The target is a WH1 domain-containing protein from Agaricomycetes incertae sedis.

Target sequence: MPTLSTISSDDKSRIKTSIPSSNSKILTATLARVYCAHPDPNSWAYAGLQGALALTMDKNSGGFGFKLVDLLGTRGVIWEHEIWEPFEYHMDRPFFHSFAGDECMIGLVFADESEARTMYKKVTSRKQSSGMSSRIRPCCARTSLTHGLSSQIG

Starting minibinder: MSKLEEEAFELLSKLFKLARENGYNKKPLEEADNFFIKLINEVPEDEEYLKKIIKKLKKLIKKYEKAQ

Co-folded model of the target and the binder:
């Protein structure tokens, strides 16, 4: 992993504690803030989530995902998104990337352009290390990730 | 993306970095969020408007660099 100028040595220790290497491989991590296009799908709003955003590969399943680690306290991973195929990851701006989340578009605002570019490269050039990677999302198997954004009245 | 828009986002990146150096100080983050929302939601095409945003961002950066 390239040098992470937005992530201090203390931050790295917190990330490693929150994402144990026995379970996951961290491909890159950088400071990020999470935005969502909800309730208006045409307008971004801050989701109230910030910290160290790690791109990870699950060592058991080979699936990729994002994990956001709290850097202000000891809450560990405060937000996750599982990457299922097909996955379209957009670099809308050098410091802002977006993709379709489970309930709304998700936007990631980065504090460093070089680290954002590294994240983009790692996400878009990721290689499946096993044939069991999360290529197809399990239908109807959703977890607490959607409860962190806000409920919708259908 | 225009050169002015690129400059504005570069300045926003500096504000987010300053917020990190201040232990996620809410004020730099709130001000950066406001400008980010303007840029990404409004998609401003007026160069004079972008220049005004850039000028304000530069003032904010100087303000928070001195507050450290």
């Amino acid at each position: 992993m390239p040098t992470l100028s937005t992530i201090s040595s203390d931050d790295k220790s917190r990330i490693k504690t929150s994402i144990p290497s026995s379970n996951s491989k961290i491909l890159t991590a950088t400071l990020a803030r999470v935005y969502c296009a909800h309730p208006d799908p045409n307008s971004w709003a801050y989701a109230g989530l910030q910290g160290a955003l790690a791109l990870t590969m699950d060592k058991n399943s080979g699936g990729f995902g994002f994990k956001l680690v709290d850097l202000l306290g000891t809450r560990g991973v405060i937000w996750e998104h599982e990457i299922w195929e097909p996955f379209e990851y957009h670099m809308d701006r050098p410091f802002f990337h977006s993709f379709a989340g489970d309930e709304c578009m998700i936007g990631l605002v980065f504090a460093d352009e070089s680290e954002a570019r590294t994240m983009y490269k790692k996400v878009t050039s990721r290689k499946q290390s096993s044939g069991m990677s999360s290529r197809i999302r399990p239908c109807c198997a959703r977890t607490s990730l959607t409860h962190g954004l806000s409920s919708q009245i259908g | 993306m225009s050169k002015l828009e690129e400059e504005a986002f570069e300045l926003l990146s500096k504000l987010f970095k300053l917020a990190r150096e201040n232990g996620y100080n809410k004020k730099p983050l709130e001000e950066a969020d406001n400008f980010f929302i303007k840029l990404i939601n409004e998609v401003p095409e007026d160069e004079e408007y972008l220049k005004k945003i850039i000028k304000k961002l530069k003032k904010l950066i100087k303000k928070y660099e001195k507050a450290q």

Every structure here is predicted, and every binding outcome is computed from those models rather than measured.

## Trial 1

Problem: The starting design, our first parent, has no reliable placement on the target, so its contacts are unknown. What follows from E5A/D33N, which removes a negative charge from each of its first two helices?

Solution: Computed binding is about the same, and the parent stays.

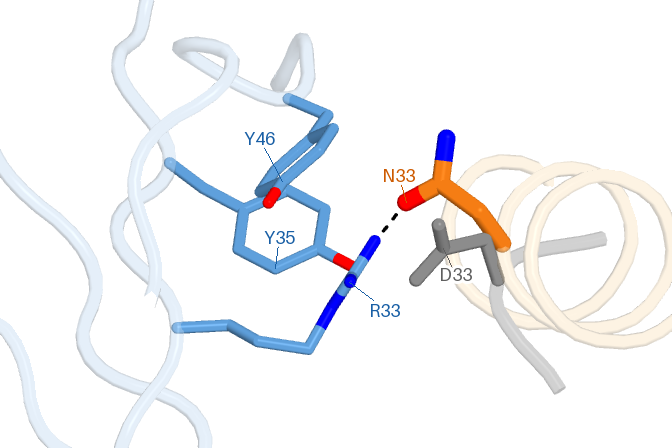
D33N with target Arg33, Tyr35 and Tyr46; close-ups show the old side chain gray, the new one orange and target residues blue. These views use one predicted model apiece and draw its polar contacts as dashes; some don't hold up in repeat predictions, and the text doesn't count them.

## Trial 2

Problem: F9Y/D33E adds a hydroxyl in helix 1 and lengthens an acidic side chain in helix 2. Does it matter?

Solution: Predicted binding hardly moves. The binder remains unplaced, and neither change is kept.

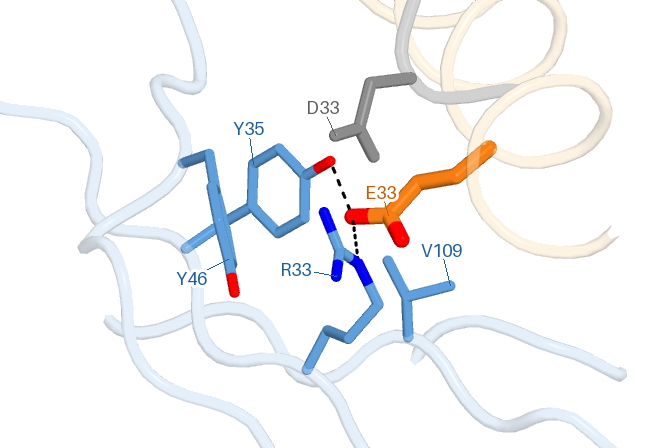
D33E with target Arg33, Tyr35, Tyr46 and Val109.

## Trial 3

Problem: What about M1W/I40Q, which puts a large ring at the binder's tip and a polar amide in helix 2?

Solution: The modelled interaction is much as before, with no dependable pose. Both changes are dropped.

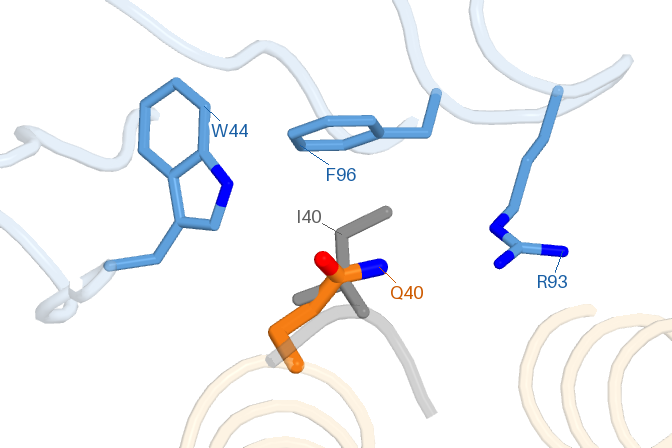
I40Q with target Trp44, Arg93 and Phe96.

## Trial 4

Problem: Y24D trades a ring in the binder's loop for a short acid. How does it fare?

Solution: There is no predicted gain or loss, and placement stays uncertain. The parent keeps Tyr24.

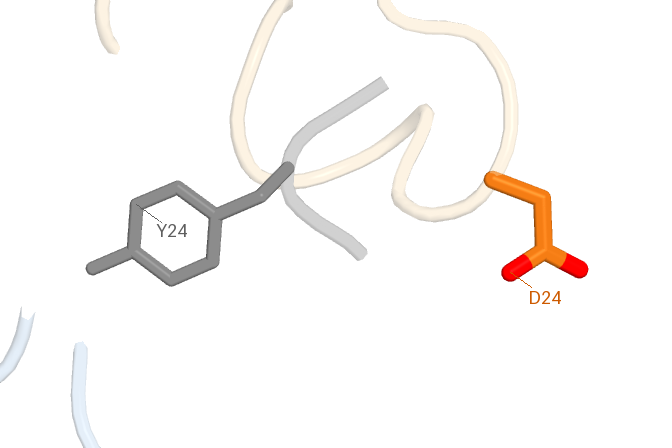
Y24D, with the old binder overlaid on the new pose and no target residue near enough to draw.

## Trial 5

Problem: D33S/N41T puts small hydroxyl-bearing side chains on helix 2. What happens?

Solution: Computed binding holds about level, still without a settled pose, and the parent stands.

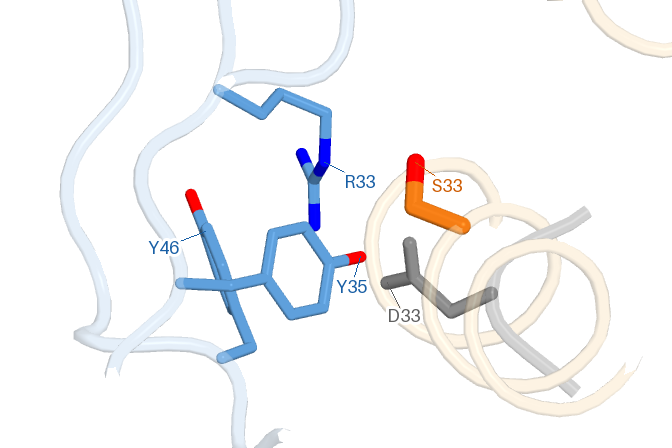
D33S with target Arg33, Tyr35 and Tyr46.

## Trial 6

Problem: E10H/F16L replaces an acid and a phenyl ring in helix 1. Does the prediction move?

Solution: Not appreciably. No contacts can be trusted, and the pair is set aside.

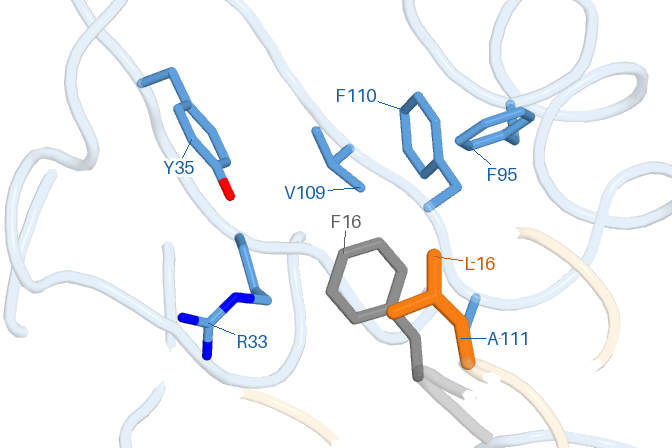
F16L with target Arg33, Tyr35, Phe95 and Val109.

## Trial 7

Problem: Y24I/I37V puts smaller, branched side chains in the loop and helix 2. What is the effect?

Solution: Predicted binding is essentially unchanged and the pose unresolved, so the parent remains.

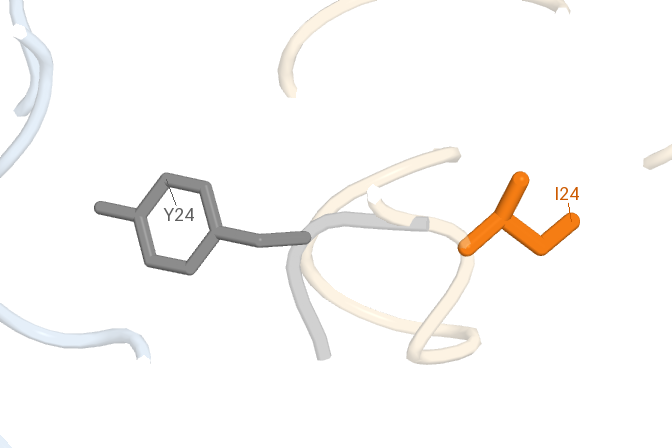
Y24I, with the old binder overlaid on the new pose and no target residue within drawing range.

## Trial 8

Problem: S13L/F16A adds hydrophobic bulk on one turn of helix 1 and removes it from the next. How does that trade work out?

Solution: It is a predicted loss and is discarded. With neither design reliably placed, contacts cannot explain why.

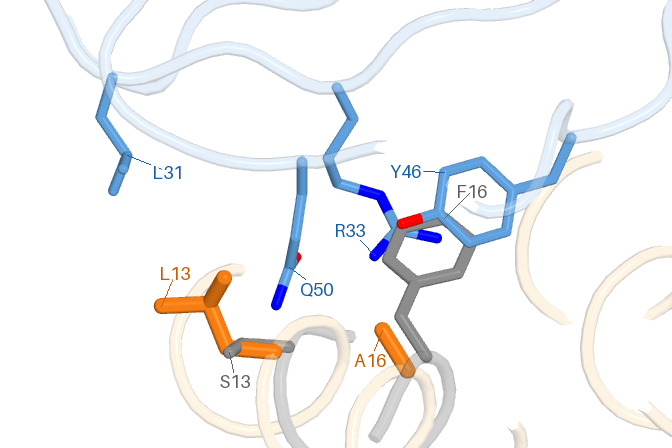
S13L/F16A with target Leu31, Arg33, Tyr46 and Gln50, the old binder overlaid on the new pose.

## Trial 9

Problem: R20F swaps a flexible, charged side chain in helix 1, with no assignable contacts, for a phenyl ring. What do you expect?

Solution: The design is predicted to bind far better and becomes the parent. It now has a well-defined pose, with binder Phe20 against target Leu31, Ala32, Arg33 and Ala111. The ring probably anchors the helix by covering these nonpolar side chains and the arginine's hydrocarbon stem.

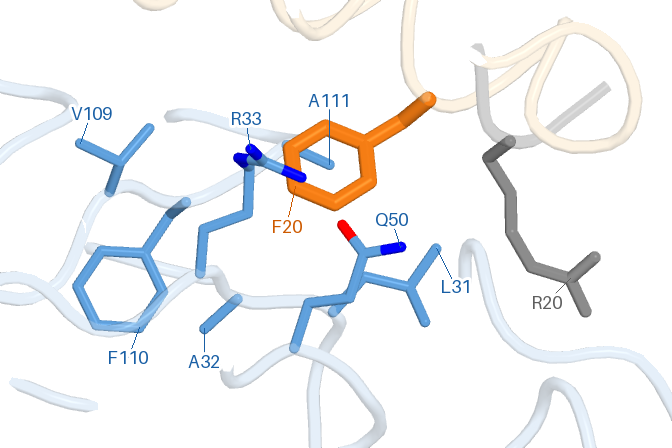
R20F with target Leu31, Ala32, Arg33 and Ala111.

## Trial 10

Problem: Binder Leu12 touches target Phe95, while binder Phe36 sits among target Tyr35, Phe95, Phe96 and Val109. What does L12R/F36Y do?

Solution: Computed binding goes down sharply, and the parent stays. The pose becomes uncertain again. A charge or hydroxyl may be costly to bury in this hydrophobic patch, though either change could be responsible.

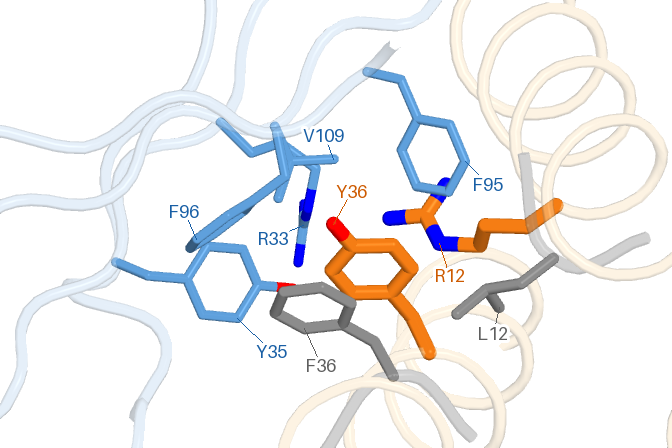
L12R/F36Y with target Tyr35, Phe95, Phe96 and Val109.

## Trial 11

Problem: The binder's loop residue Tyr24 has no consistent partner, and its Leu29, in helix 2, lies against target Arg33. How does Y24F/L29F compare?

Solution: The modelled interaction gets stronger, and both changes carry forward. Binder Phe29 reaches target Gln50 as well as Arg33, while binder Phe24 only grazes target Leu72. Elsewhere, binder Asp33 gains packing against target Tyr35, and binder Asn41 loses a hydrogen bond to target Ser43. The broader ring at 29 may cover more surface, but its effect is not isolated.

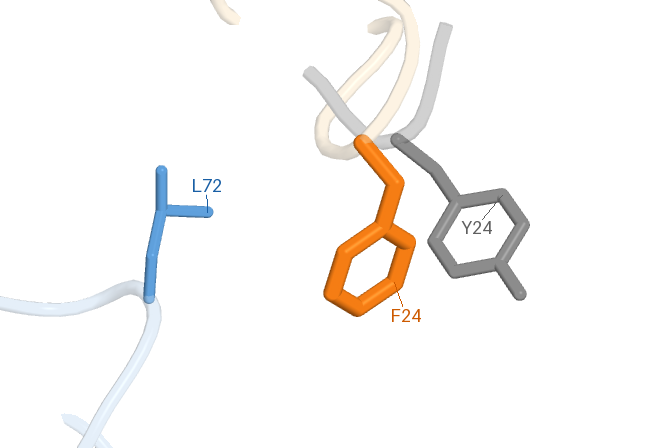
Y24F with target Leu72.

## Trial 12

Problem: Binder Asp33 forms a salt bridge with target Arg33, and both rests against and hydrogen-bonds to target Tyr35. What comes of D33A?

Solution: A large predicted loss, so Asp33 stays. Alanine merely touches target Arg33, and the binder shifts: its Phe20 and Phe24 gain contacts, while its Phe9, Phe16 and Lys17 lose some. The carboxylate's polar bonds likely hold the binder in register. Earlier changes here probably mattered little because there was no settled interface to disrupt.

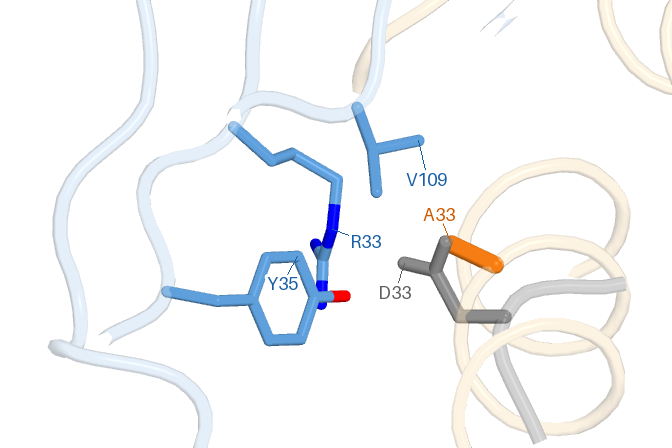
D33A with target Arg33, Tyr35 and Val109, the old binder overlaid on the new pose.

## Trial 13

Problem: Binder Phe20 covers the target's Leu31 patch, and binder Phe36 the patch around target Phe95 and Phe96. F20I/F36M keeps both hydrophobic but removes their rings. What results?

Solution: The variant is predicted to bind much more weakly and is dropped. Binder Ile20 retains only target Leu31, and binder Met36 only target Tyr35. Other contacts go too, including binder Ser13's hydrogen bond to target Glu113. Shape seems to matter beyond hydrophobicity at one or both sites.

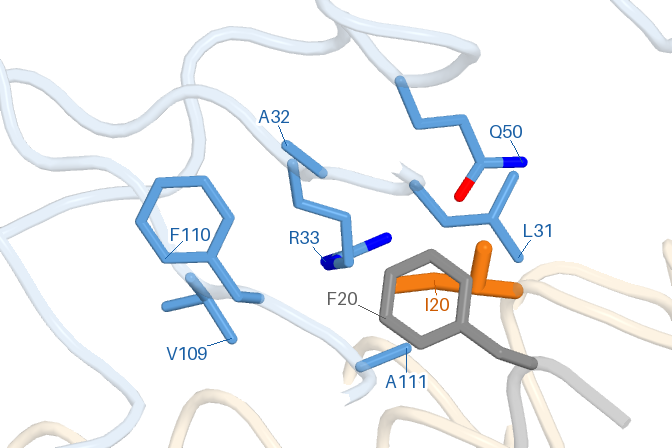
F20I with target Leu31, Ala32, Arg33 and Ala111.

## Trial 14

Problem: Binder Lys17 pairs with target Asp112 and, like binder Phe20, touches target Ala111. What is the effect of K17R/F20L?

Solution: The modelled interaction gets far weaker, and the parent is retained. No reliable pose survives. Since arginine preserves the charge, the missing ring is the likelier cause, although the pair cannot prove it.

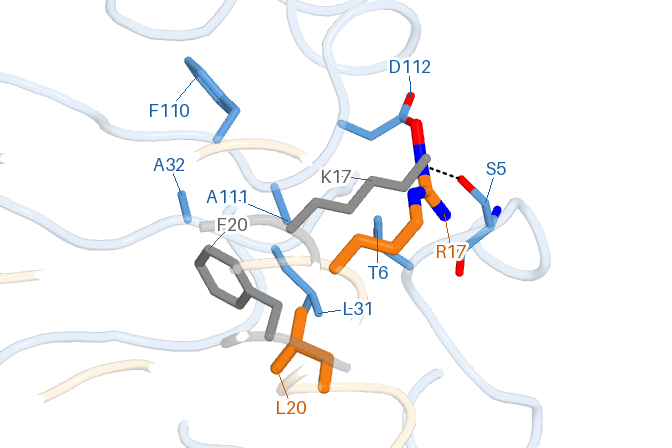
K17R/F20L with target Leu31, Ala32, Ala111 and Asp112.

## Trial 15

Problem: Binder Phe16 meets target Arg33, Phe95 and Val109, sharing the latter two with binder Phe36. How does F16P/F36V fare?

Solution: Computed binding falls steeply, and neither change is kept. The binder can no longer be placed with confidence. Proline may distort helix 1, and valine is probably too short to fill the space a ring leaves.

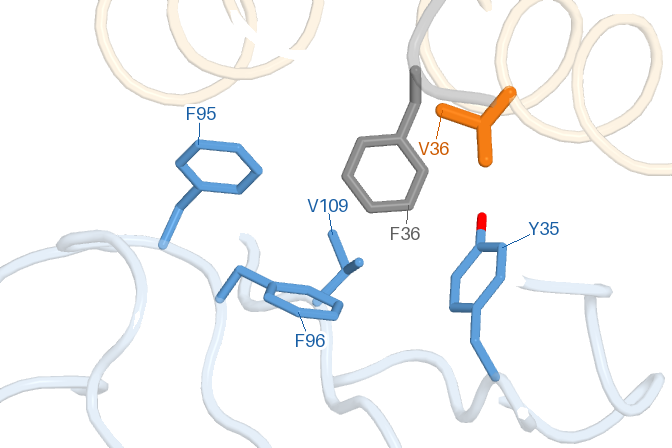
F36V with target Tyr35, Phe95, Phe96 and Val109.

## Trial 16

Problem: Binder Phe9 lies against target Arg93 and Phe95, and binder Ile37 against target Tyr35 and Trp44. What does F9Y/I37L bring?

Solution: A predicted gain, making this the parent. Both new residues keep the same partners, so the contacts do not explain the improvement. Leucine's different branching might fit the target's rings more comfortably, but neither change can be credited alone.

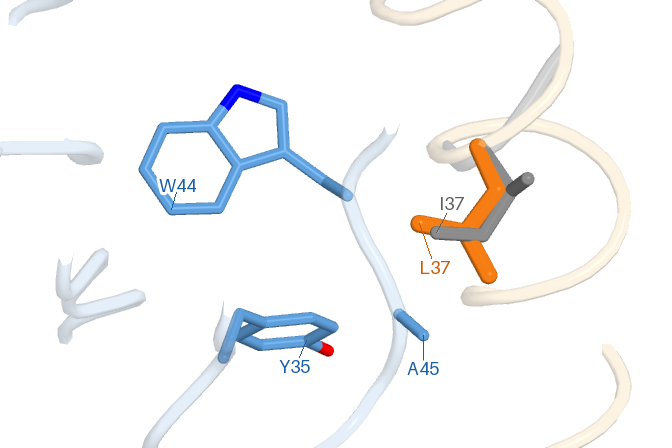
I37L with target Tyr35, Trp44 and Ala45.

## Trial 17

Problem: Binder Phe36 contacts target Tyr35, Phe95, Phe96 and Val109, while binder Ile40 contacts target Trp44 and Phe96. Where does F36Y/I40L lead?

Solution: It is predicted to bind far worse, and the parent stands. Binder Leu40 keeps the same partners, but binder Tyr36 loses target Phe95 and Phe96, and binder Lys17 leaves target Ala111. Together with trial 10, this suggests a hydroxyl fits poorly at 36, though F36Y is paired with another change both times.

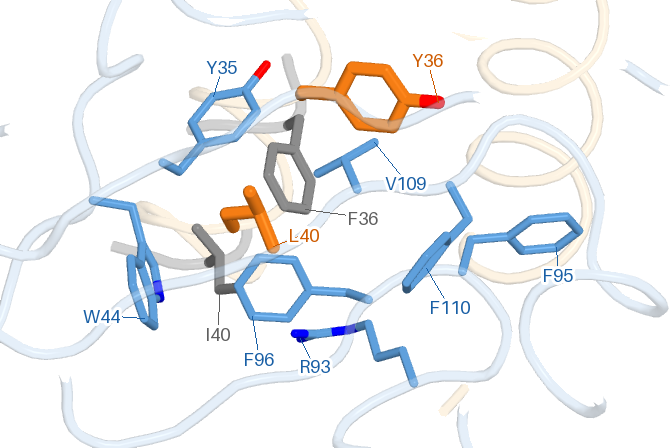
F36Y/I40L with target Tyr35, Trp44, Phe95, Phe96 and Val109.

## Trial 18

Problem: Binder Phe16 rests on target Arg33, Phe95 and Val109. What happens when F16Y adds a hydroxyl here?

Solution: Computed binding stays about level, and the parent keeps Phe16. The tyrosine holds on to target Phe95 and Val109 and hydrogen-bonds to target Tyr35, but leaves target Arg33. Binder Phe29 and Phe36 also lose target Gln50 and Tyr35, respectively. The new bond plausibly offsets the lost packing.

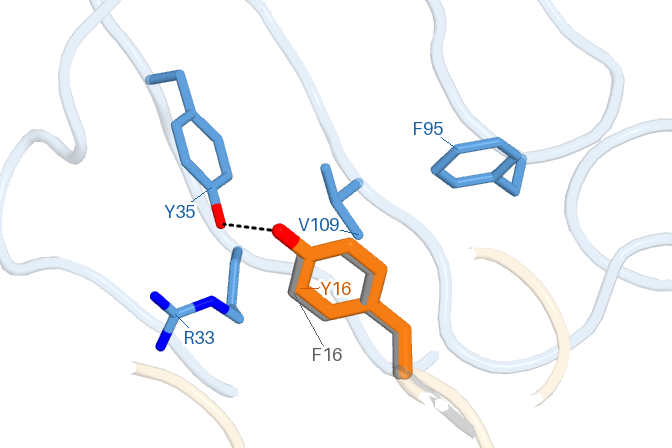
F16Y with target Arg33, Tyr35, Phe95 and Val109.

## Trial 19

Problem: Binder Leu12 just brushes target Phe95, and binder Ile40 touches target Trp44 and Phe96. How does L12M/I40Q compare?

Solution: Predicted binding is about the same, so the parent stays. Binder Met12 sits more fully against target Phe95, while binder Gln40 keeps target Trp44 but loses Phe96. These effects may cancel, or both may be small.

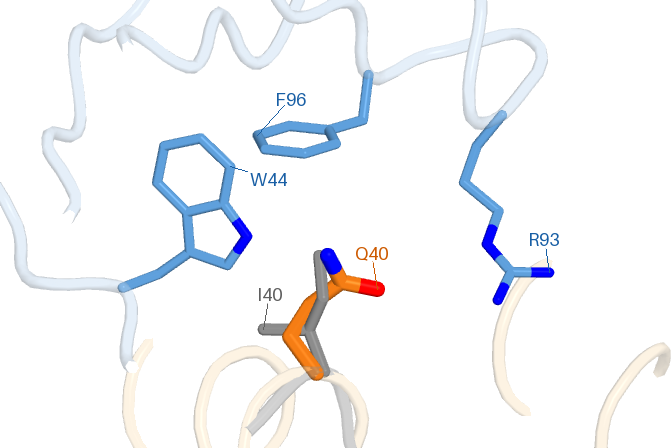
I40Q with target Trp44, Arg93 and Phe96.

## What this target wants

The best design comes from trial 16. It carries F9Y/R20F/Y24F/L29F/I37L and is predicted to bind far more tightly than the start, with a confidently modelled interface.

Final sequence: MSKLEEEAYELLSKLFKLAFENGFNKKPFEEADNFFLKLINEVPEDEEYLKKIIKKLKKLIKKYEKAQ

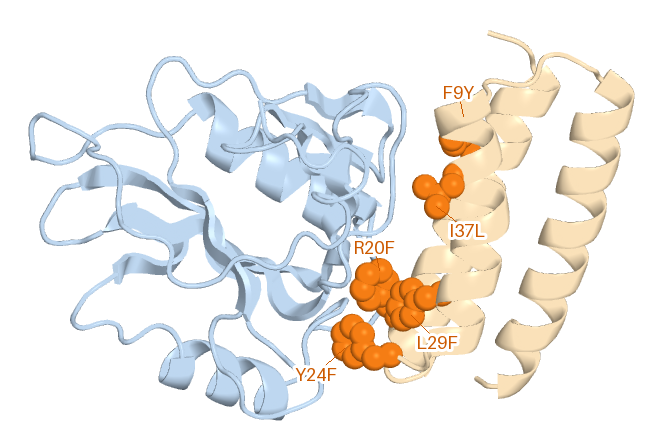
The final complex, with the target pale blue, the binder pale orange and side chains that differ from the start as orange spheres.

The predictions favor an aromatic face spread over two binder helices. Its best-supported feature is Phe20, covering target Leu31, Ala32, Arg33 and Ala111. Binder Phe16 and Phe36 cover the region around target Phe95 and Val109, with tyrosine tolerated at 16. Among these rings, binder Asp33 supplies a carboxylate for target Arg33 and Tyr35.

Around that core, the favored design places rings at binder positions 24 and 29, both against target Gln50 in the final model, and at 9, against target Arg93 and Phe95. Binder Leu37, Ile40 and Asn41 meet target Trp44, with the asparagine hydrogen-bonding to its backbone and position 40 apparently allowing some variety. Binder Ser13 and Lys17 offer a hydroxyl and a positive charge to target Glu113 and Asp112, respectively.

The predictions argue against trimming binder Asp33 to alanine. On the evidence of paired changes, they also disfavor aliphatic replacements at binder positions 20 and 36, tyrosine at 36, arginine at 12 and proline at 16.